# Minibinder design against a Brugia timori AB hydrolase-1 domain-containing protein

Target sequence: MWRSKTVRPTEGTFLAGGYEIFFRETVPPQEVIYKGTILLIHGQSFSSSTWLENSTMQVFSAAGYRCLAFDMPGCGKTGGPTVSDSKKAEIIPLAMHALELETVIFFS

Starting binder sequence: LSERARERRRLIREQIRDLREYLRYLRRRLREAERNGASPRRIRQLRDLIRAVEEAIEILKEEENSPSGGPVTVVLYLPGFNQ

Folding the sequences together gives this model.
Amino acid sequence: MWRSKTVRPTEGTFLAGGYEIFFRETVPPQEVIYKGTILLIHGQSFSSSTWLENSTMQVFSAAGYRCLAFDMPGCGKTGGPTVSDSKKAEIIPLAMHALELETVIFFS
Amino acid sequence: LSERARERRRLIREQIRDLREYLRYLRRRLREAERNGASPRRIRQLRDLIRAVEEAIEILKEEENSPSGGPVTVVLYLPGFNQ
Repeated sequence: MWRSKTVRPTEGTFLAGGYEIFFRETVPPQEVIYKGTILLIHGQSFSSSTWLENSTMQVFSAAGYRCLAFDMPGCGKTGGPTVSDSKKAEIIPLAMHALELETVIFFS
Repeated sequence: LSERARERRRLIREQIRDLREYLRYLRRRLREAERNGASPRRIRQLRDLIRAVEEAIEILKEEENSPSGGPVTVVLYLPGFNQ
């Protein structure tokens, strides 16, 4: 099985809903054909680091996906107090807009 | 179907295939974790991730049947976010 030696995450912030939101990004290695974008949203009591710790971002980027994960307010490296579930639902489309992601959002 | 619609369907099928491969890996990891007596927190995390991937596949299947639409961003999330 062949794969790229390393998929290194990068970090940044964006403004959404009045918050400065911390995010992580992994991209496919140069030789791998781009297949699409995956947005990874952590659960309650977690953070975007979960997706690196369980290797999800690395595996998918090696397979051709741009992976993005951000910290909800009060989680991980995003400051402020935690927010209600309804506020979290408002932040997701704002984050997609700030990250210039495509038009379709899927929720479970 | 137009050429663009056929190509979009092909890409979505490839995305589903990649997610199914990841799902098989996660299910193996869950079985190993259960057999090895991993913590309840670790087991719950694996189950939640499996459920999220399963749901993403179902959403992509619905998109595959759409006659039009733009590129699709796949969203995976862990439980406890939605009410």

All structures and binding effects here are computed estimates that would need confirming by experiment.

## 1. Binder Gln15

Mutating glutamine 15 to methionine gave worse predicted binding than the starting design, which remained the working design. From the binder's first helix, Gln15 had hydrogen-bonded to the backbone of target Lys35 and packed against target Tyr65. Methionine kept only the packing, and binder Leu11 also lost touch with Lys35. The missing amide probably explained the decline.

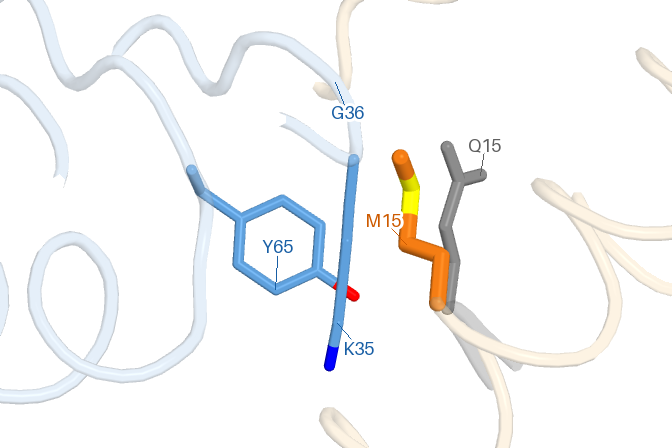
Glutamine 15 to methionine near target Lys35 and Tyr65, with the old side chain gray, the new one orange and target residues blue. Here and below, any dashes link polar atoms that lie close in one sampled model; only those that persist from model to model count as bonds in the text.

## 2. Binder Tyr22

The tyrosine 22 to threonine variant lost much of its predicted affinity and was dropped. Tyr22, in the first helix, had hydrogen-bonded to target Thr56 and rested against both Thr56 and Phe60. The variant could not be placed reliably on the target, perhaps because threonine was too short to replace either the ring or its hydroxyl.

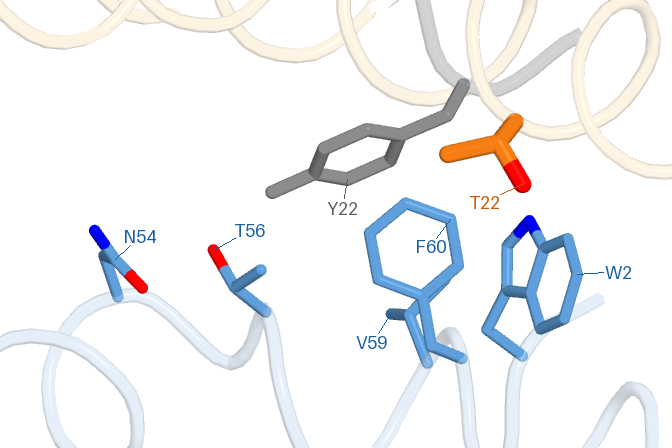
Tyrosine 22 to threonine beside target Thr56, Val59 and Phe60.

## 3. Binder Leu19 and Phe81

Leucine 19 to phenylalanine with phenylalanine 81 to methionine made a likely better binder, which became the working design. In the first helix, Phe19 reached target Ile38 as well as Phe60, leucine's only partner. Loop residue 81, previously without a steady contact, now packed against target Phe46, and binder Tyr22 gained target Val59. Either mutation could have helped by covering more hydrophobic surface.

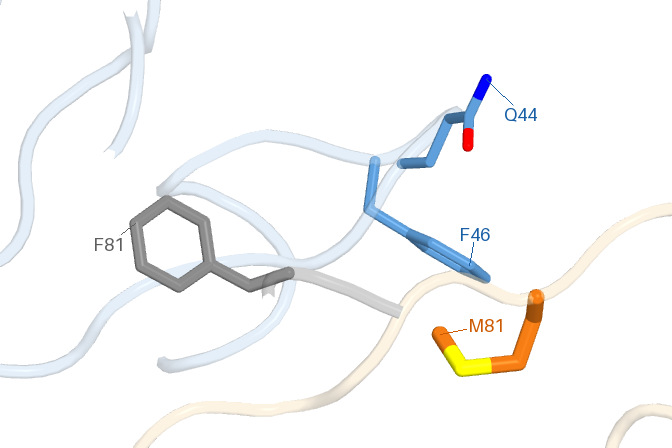
Phenylalanine 81 to methionine near target Gln44 and Phe46, with the old binder laid onto the new pose.

## 4. Binder Phe19 and Leu49

Phenylalanine 19 to tyrosine, paired with leucine 49 to tyrosine, worsened modelled binding sharply and was discarded. Phe19 had lain against target Ile38 and Phe60, and Leu49, in the second helix, against target Trp51. No dependable pose emerged. Burying a hydroxyl at either hydrophobic site, or crowding Trp51, may have been responsible.

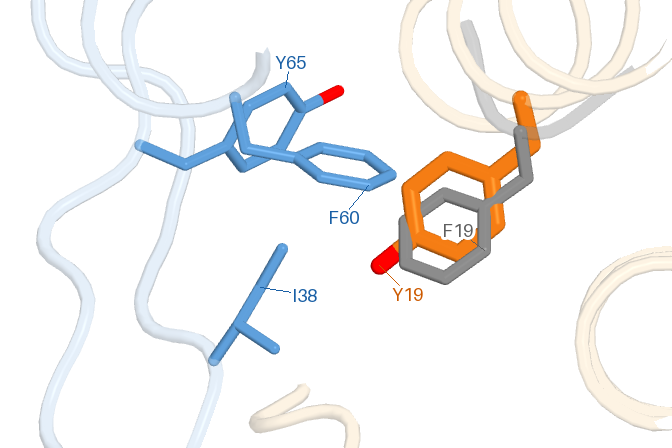
Phenylalanine 19 to tyrosine among target Ile38, Phe60 and Tyr65.

## 5. Binder Pro71 and Thr73

With proline 71 to glutamate and threonine 73 to valine, predicted affinity went up, and both mutations were kept. Loop residue Pro71 had only grazed target Glu102 and Thr103, whereas glutamate hydrogen-bonded to target Tyr34. In the binder's strand, Thr73 had packed against target Thr37 and Val104 and made a backbone hydrogen bond with Ile105; valine made only light contacts. The new Tyr34 bond was a plausible cause, though it was not tested alone.

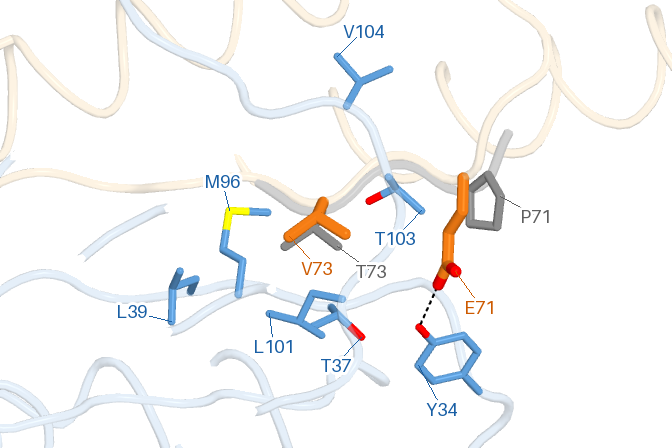
Proline 71 to glutamate and threonine 73 to valine near target Tyr34, Thr37 and Val104.

## 6. Binder Ser68

The binder was altered by serine 68 to leucine. Its predicted grip stayed about the same, and serine was retained. This loop residue had only brushed target Val104, and leucine found no steady partner, suggesting that the position contributed little.

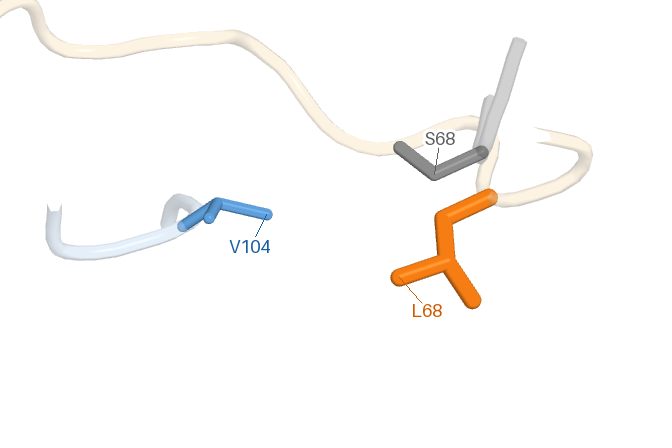
Serine 68 to leucine near target Val104.

## 7. Binder Glu71 and Val72

Glutamate 71 to alanine with valine 72 to leucine was computed to bind worse than the working design and was set aside. Alanine could not make the hydrogen bond to target Tyr34 and only skimmed Glu102 and Val104. Loop residue 72 touched the target lightly with either side chain, so the lost bond seemed the likelier cause.

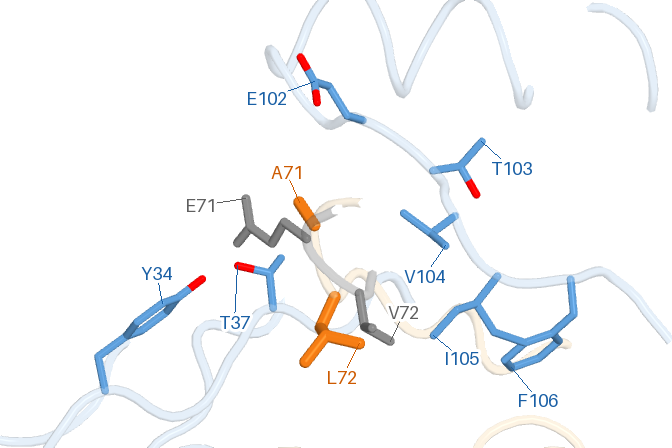
Glutamate 71 to alanine and valine 72 to leucine near target Tyr34, Thr37 and Ile105.

## 8. Binder Tyr25

The tyrosine 25 to glutamine variant gained predicted affinity and became the working design. This first-helix residue merely traded a faint contact with target Asn54 for one with Val59. Binder Arg29, however, gained a hydrogen bond to the Asn54 backbone, so removing the bulky ring may have given it room.

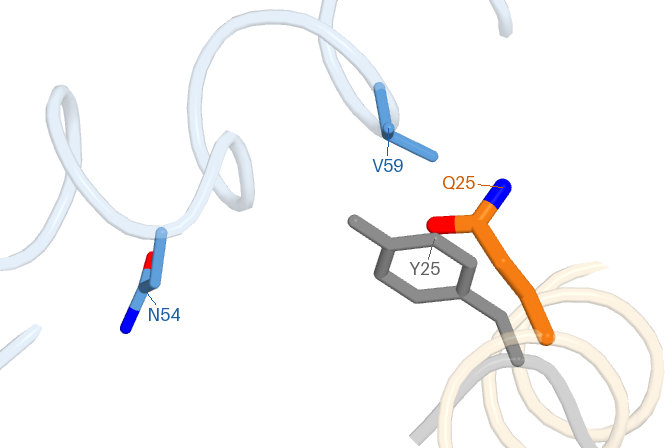
Glutamine replacing tyrosine 25 near target Asn54 and Val59.

## 9. Binder Phe19 and Val73

Phenylalanine 19 to leucine with valine 73 to threonine made a likely far poorer binder, and neither was kept. Leu19 held target Phe60 but lost Ile38, and binder Arg29 lost its bond to target Asn54. Residue 73 exchanged packing on target Leu101 for Thr37 and gained hydrogen bonds to the backbone of Thr103 and Ile105. Those gains pointed suspicion toward the smaller side chain at 19.

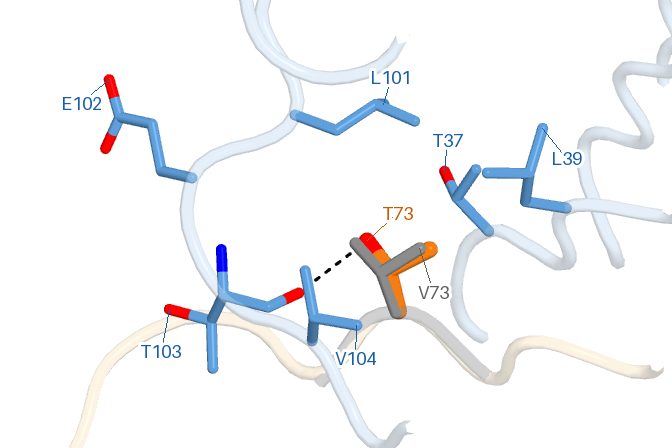
Valine 73 to threonine near target Thr37, Leu101 and Thr103.

## 10. Binder Asp18

Aspartate 18 to glutamate greatly weakened predicted binding and was rejected. From the first helix, Asp18 had formed a salt bridge with target Lys35 while hydrogen-bonding to and packing against target Tyr65. Glutamate preserved the charge yet gave no reliable pose, suggesting that one extra carbon misplaced the carboxylate.

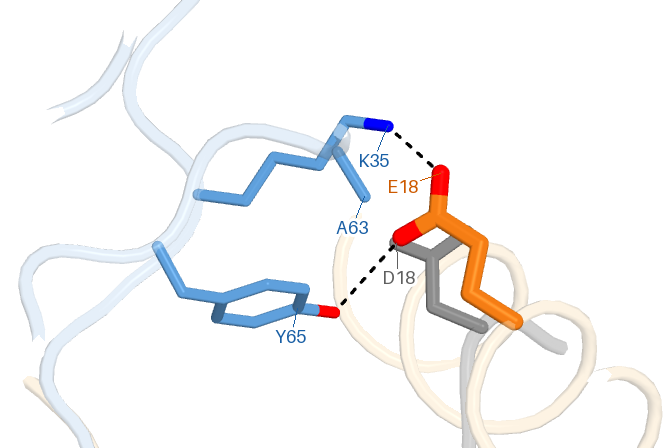
Aspartate 18 to glutamate beside target Lys35 and Tyr65.

## 11. Binder Glu55

For glutamate 55 to arginine, computed affinity rose, and the mutation was carried forward. Glu55, in the second helix, had only grazed target Phe107 and Ser108. Arginine made no steady contact, and binder Val75 lost its packing on target Ile41, so the contacts did not explain the gain.

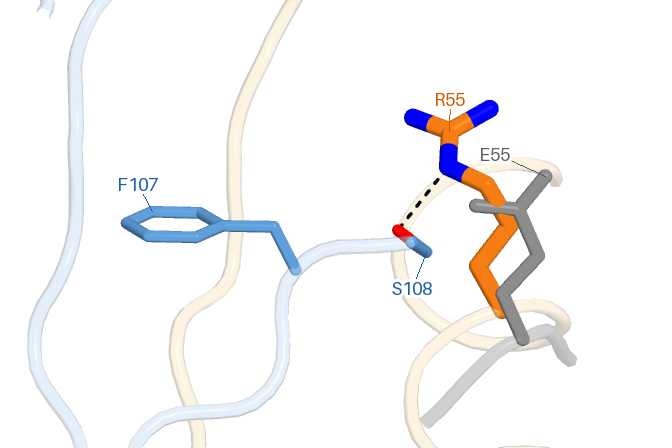
Glutamate 55 to arginine near target Phe107 and Ser108.

## 12. Binder Gln15

The updated binder was altered by glutamine 15 to methionine. Its predicted grip loosened, as in step 1, and glutamine stayed. Methionine again kept target Tyr65 but lost the hydrogen bond to the Lys35 backbone. New contacts from binder Ala56 to target Phe107, and from binder Val72 to target Thr37 and Ile105, apparently did not compensate.

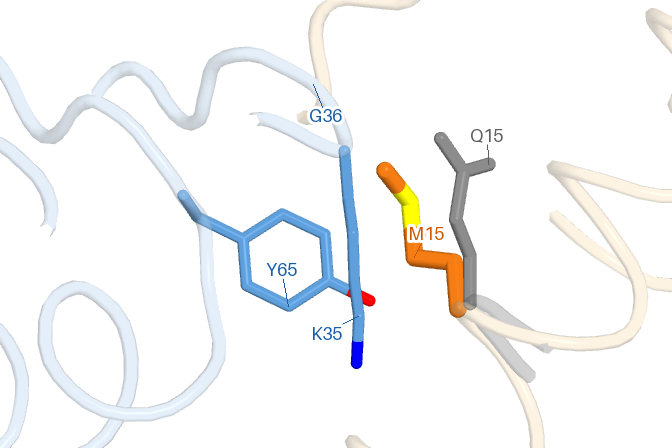
Glutamine 15 to methionine near target Lys35, Gly36 and Tyr65.

## 13. Binder Arg55 and Tyr77

Arginine 55 to isoleucine with tyrosine 77 to aspartate was predicted to bind far worse than the working design and was dropped. Neither residue at 55 held a steady contact. In the strand, Tyr77 had packed against target Ile41 and Ile92, while aspartate lay against Ile41 and Phe107. A charge among these hydrophobic residues was probably costly, though losing the arginine may also have mattered.

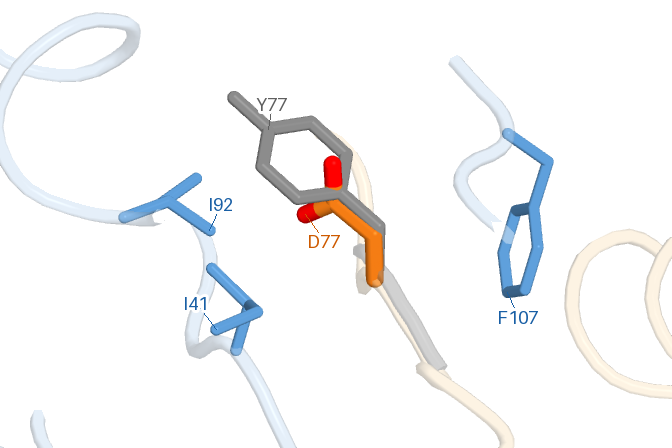
Tyrosine 77 to aspartate among target Ile41, Ile92 and Phe107.

## 14. Binder Leu11 and Arg55

The variant combining leucine 11 to isoleucine and arginine 55 to valine lost predicted affinity and was not kept. Val55 gained packing on target Phe107. In the first helix, however, Ile11 only brushed target Lys35, where leucine had packed, and binder Glu14 lost its salt bridge to that lysine. The weaker hold on Lys35 or the missing arginine could each have contributed.

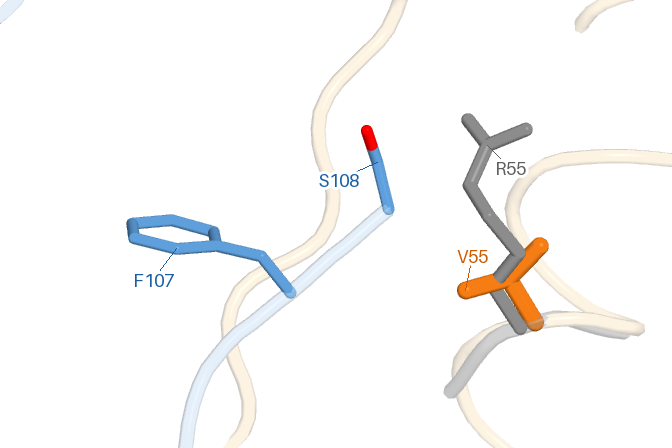
Arginine 55 to valine near target Phe107 and Ser108.

## 15. Binder Gln45 and Met81

Glutamine 45 to methionine with methionine 81 to proline made a likely better binder, which became the working design. In the second helix, Met45 kept target Phe46 and added Asn54. Loop residue 81, by now resting on target Lys88, moved to Ser45. Binder Val75 regained target Ile41, and binder Tyr77 gained target His42 and Gly43. Methionine may have suited the aromatic Phe46, or proline may have settled the strand's end.

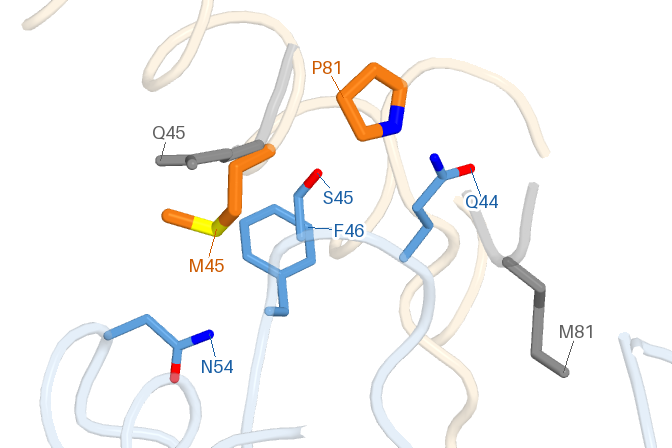
Glutamine 45 to methionine and methionine 81 to proline near target Ser45, Phe46 and Asn54, with the old binder laid onto the new pose.

## 16. Binder Val73

Valine 73 to threonine, on its own, left modelled binding about level, and valine stayed. Valine had packed against target Thr37, Leu101, Thr103 and Val104, with backbone hydrogen bonds to Thr103 and Ile105. Threonine kept Thr37, added Met96 and bonded to the Glu102 backbone. This tolerance suggested that positions 71 and 19 had driven steps 5 and 9, respectively, although the surrounding sequence had since changed.

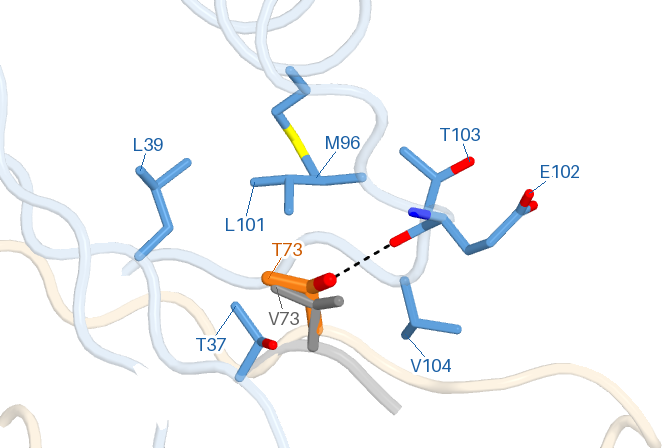
Valine 73 to threonine near target Thr37, Met96 and Glu102.

## 17. Binder Asp18 and Tyr22

With aspartate 18 to asparagine and tyrosine 22 to phenylalanine, predicted affinity fell steeply, and both were rejected. No trustworthy pose was found. Asparagine lacked the charge that had paired with target Lys35, and phenylalanine lacked the hydroxyl that had bonded to target Thr56 and the Asn54 backbone. Either loss might have been enough.

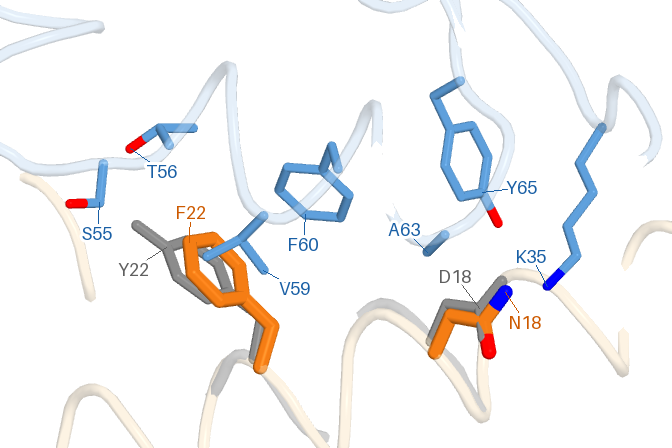
Aspartate 18 to asparagine and tyrosine 22 to phenylalanine near target Lys35, Thr56 and Tyr65, with the variant laid onto the earlier design's pose.

## The resulting design

The design from step 15 was the best overall, with a confidently modelled interface and far better predicted binding than the start. It differed by Phe19, Gln25, Met45, Arg55, Glu71, Val73 and Pro81.

Final binder sequence: LSERARERRRLIREQIRDFREYLRQLRRRLREAERNGASPRRIRMLRDLIRAVERAIEILKEEENSPSGGEVVVVLYLPGPNQ

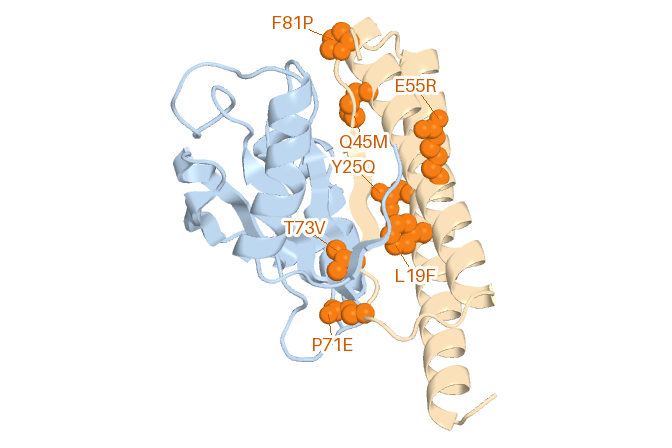
The final complex, with the target pale blue, the binder pale orange and side chains that differ from the start as orange spheres.

## What the predictions favored

Around target Lys35 and Tyr65, the predictions favored precise polar partners on the binder's first helix: glutamine at 15 and aspartate at 18, with Leu11 alongside. The target's hydrophobic Ile38 and Phe60 suited phenylalanine at 19, and its Asn54-to-Phe60 stretch suited tyrosine at 22. Glutamine was preferred over tyrosine at 25, possibly freeing Arg29.

Binder residues 74 to 78 paired through their backbone with the target strand from Thr37 to Ile41, presenting hydrophobic or aromatic side chains. Binder Met45 and Leu49 covered target Phe46 and Trp51, and binder Glu71 reached target Tyr34. Arginine at 55 was favored for unclear reasons, while 68 and 73 tolerated the swaps tried.

The predictions argued against removing the amide at 15, lengthening the acid at 18 or shrinking the side chain at 22. Paired mutations also cautioned, less conclusively, against leucine or tyrosine at 19, tyrosine at 49, alanine at 71, aspartate at 77, and removing the charge at 18 or the hydroxyl at 22.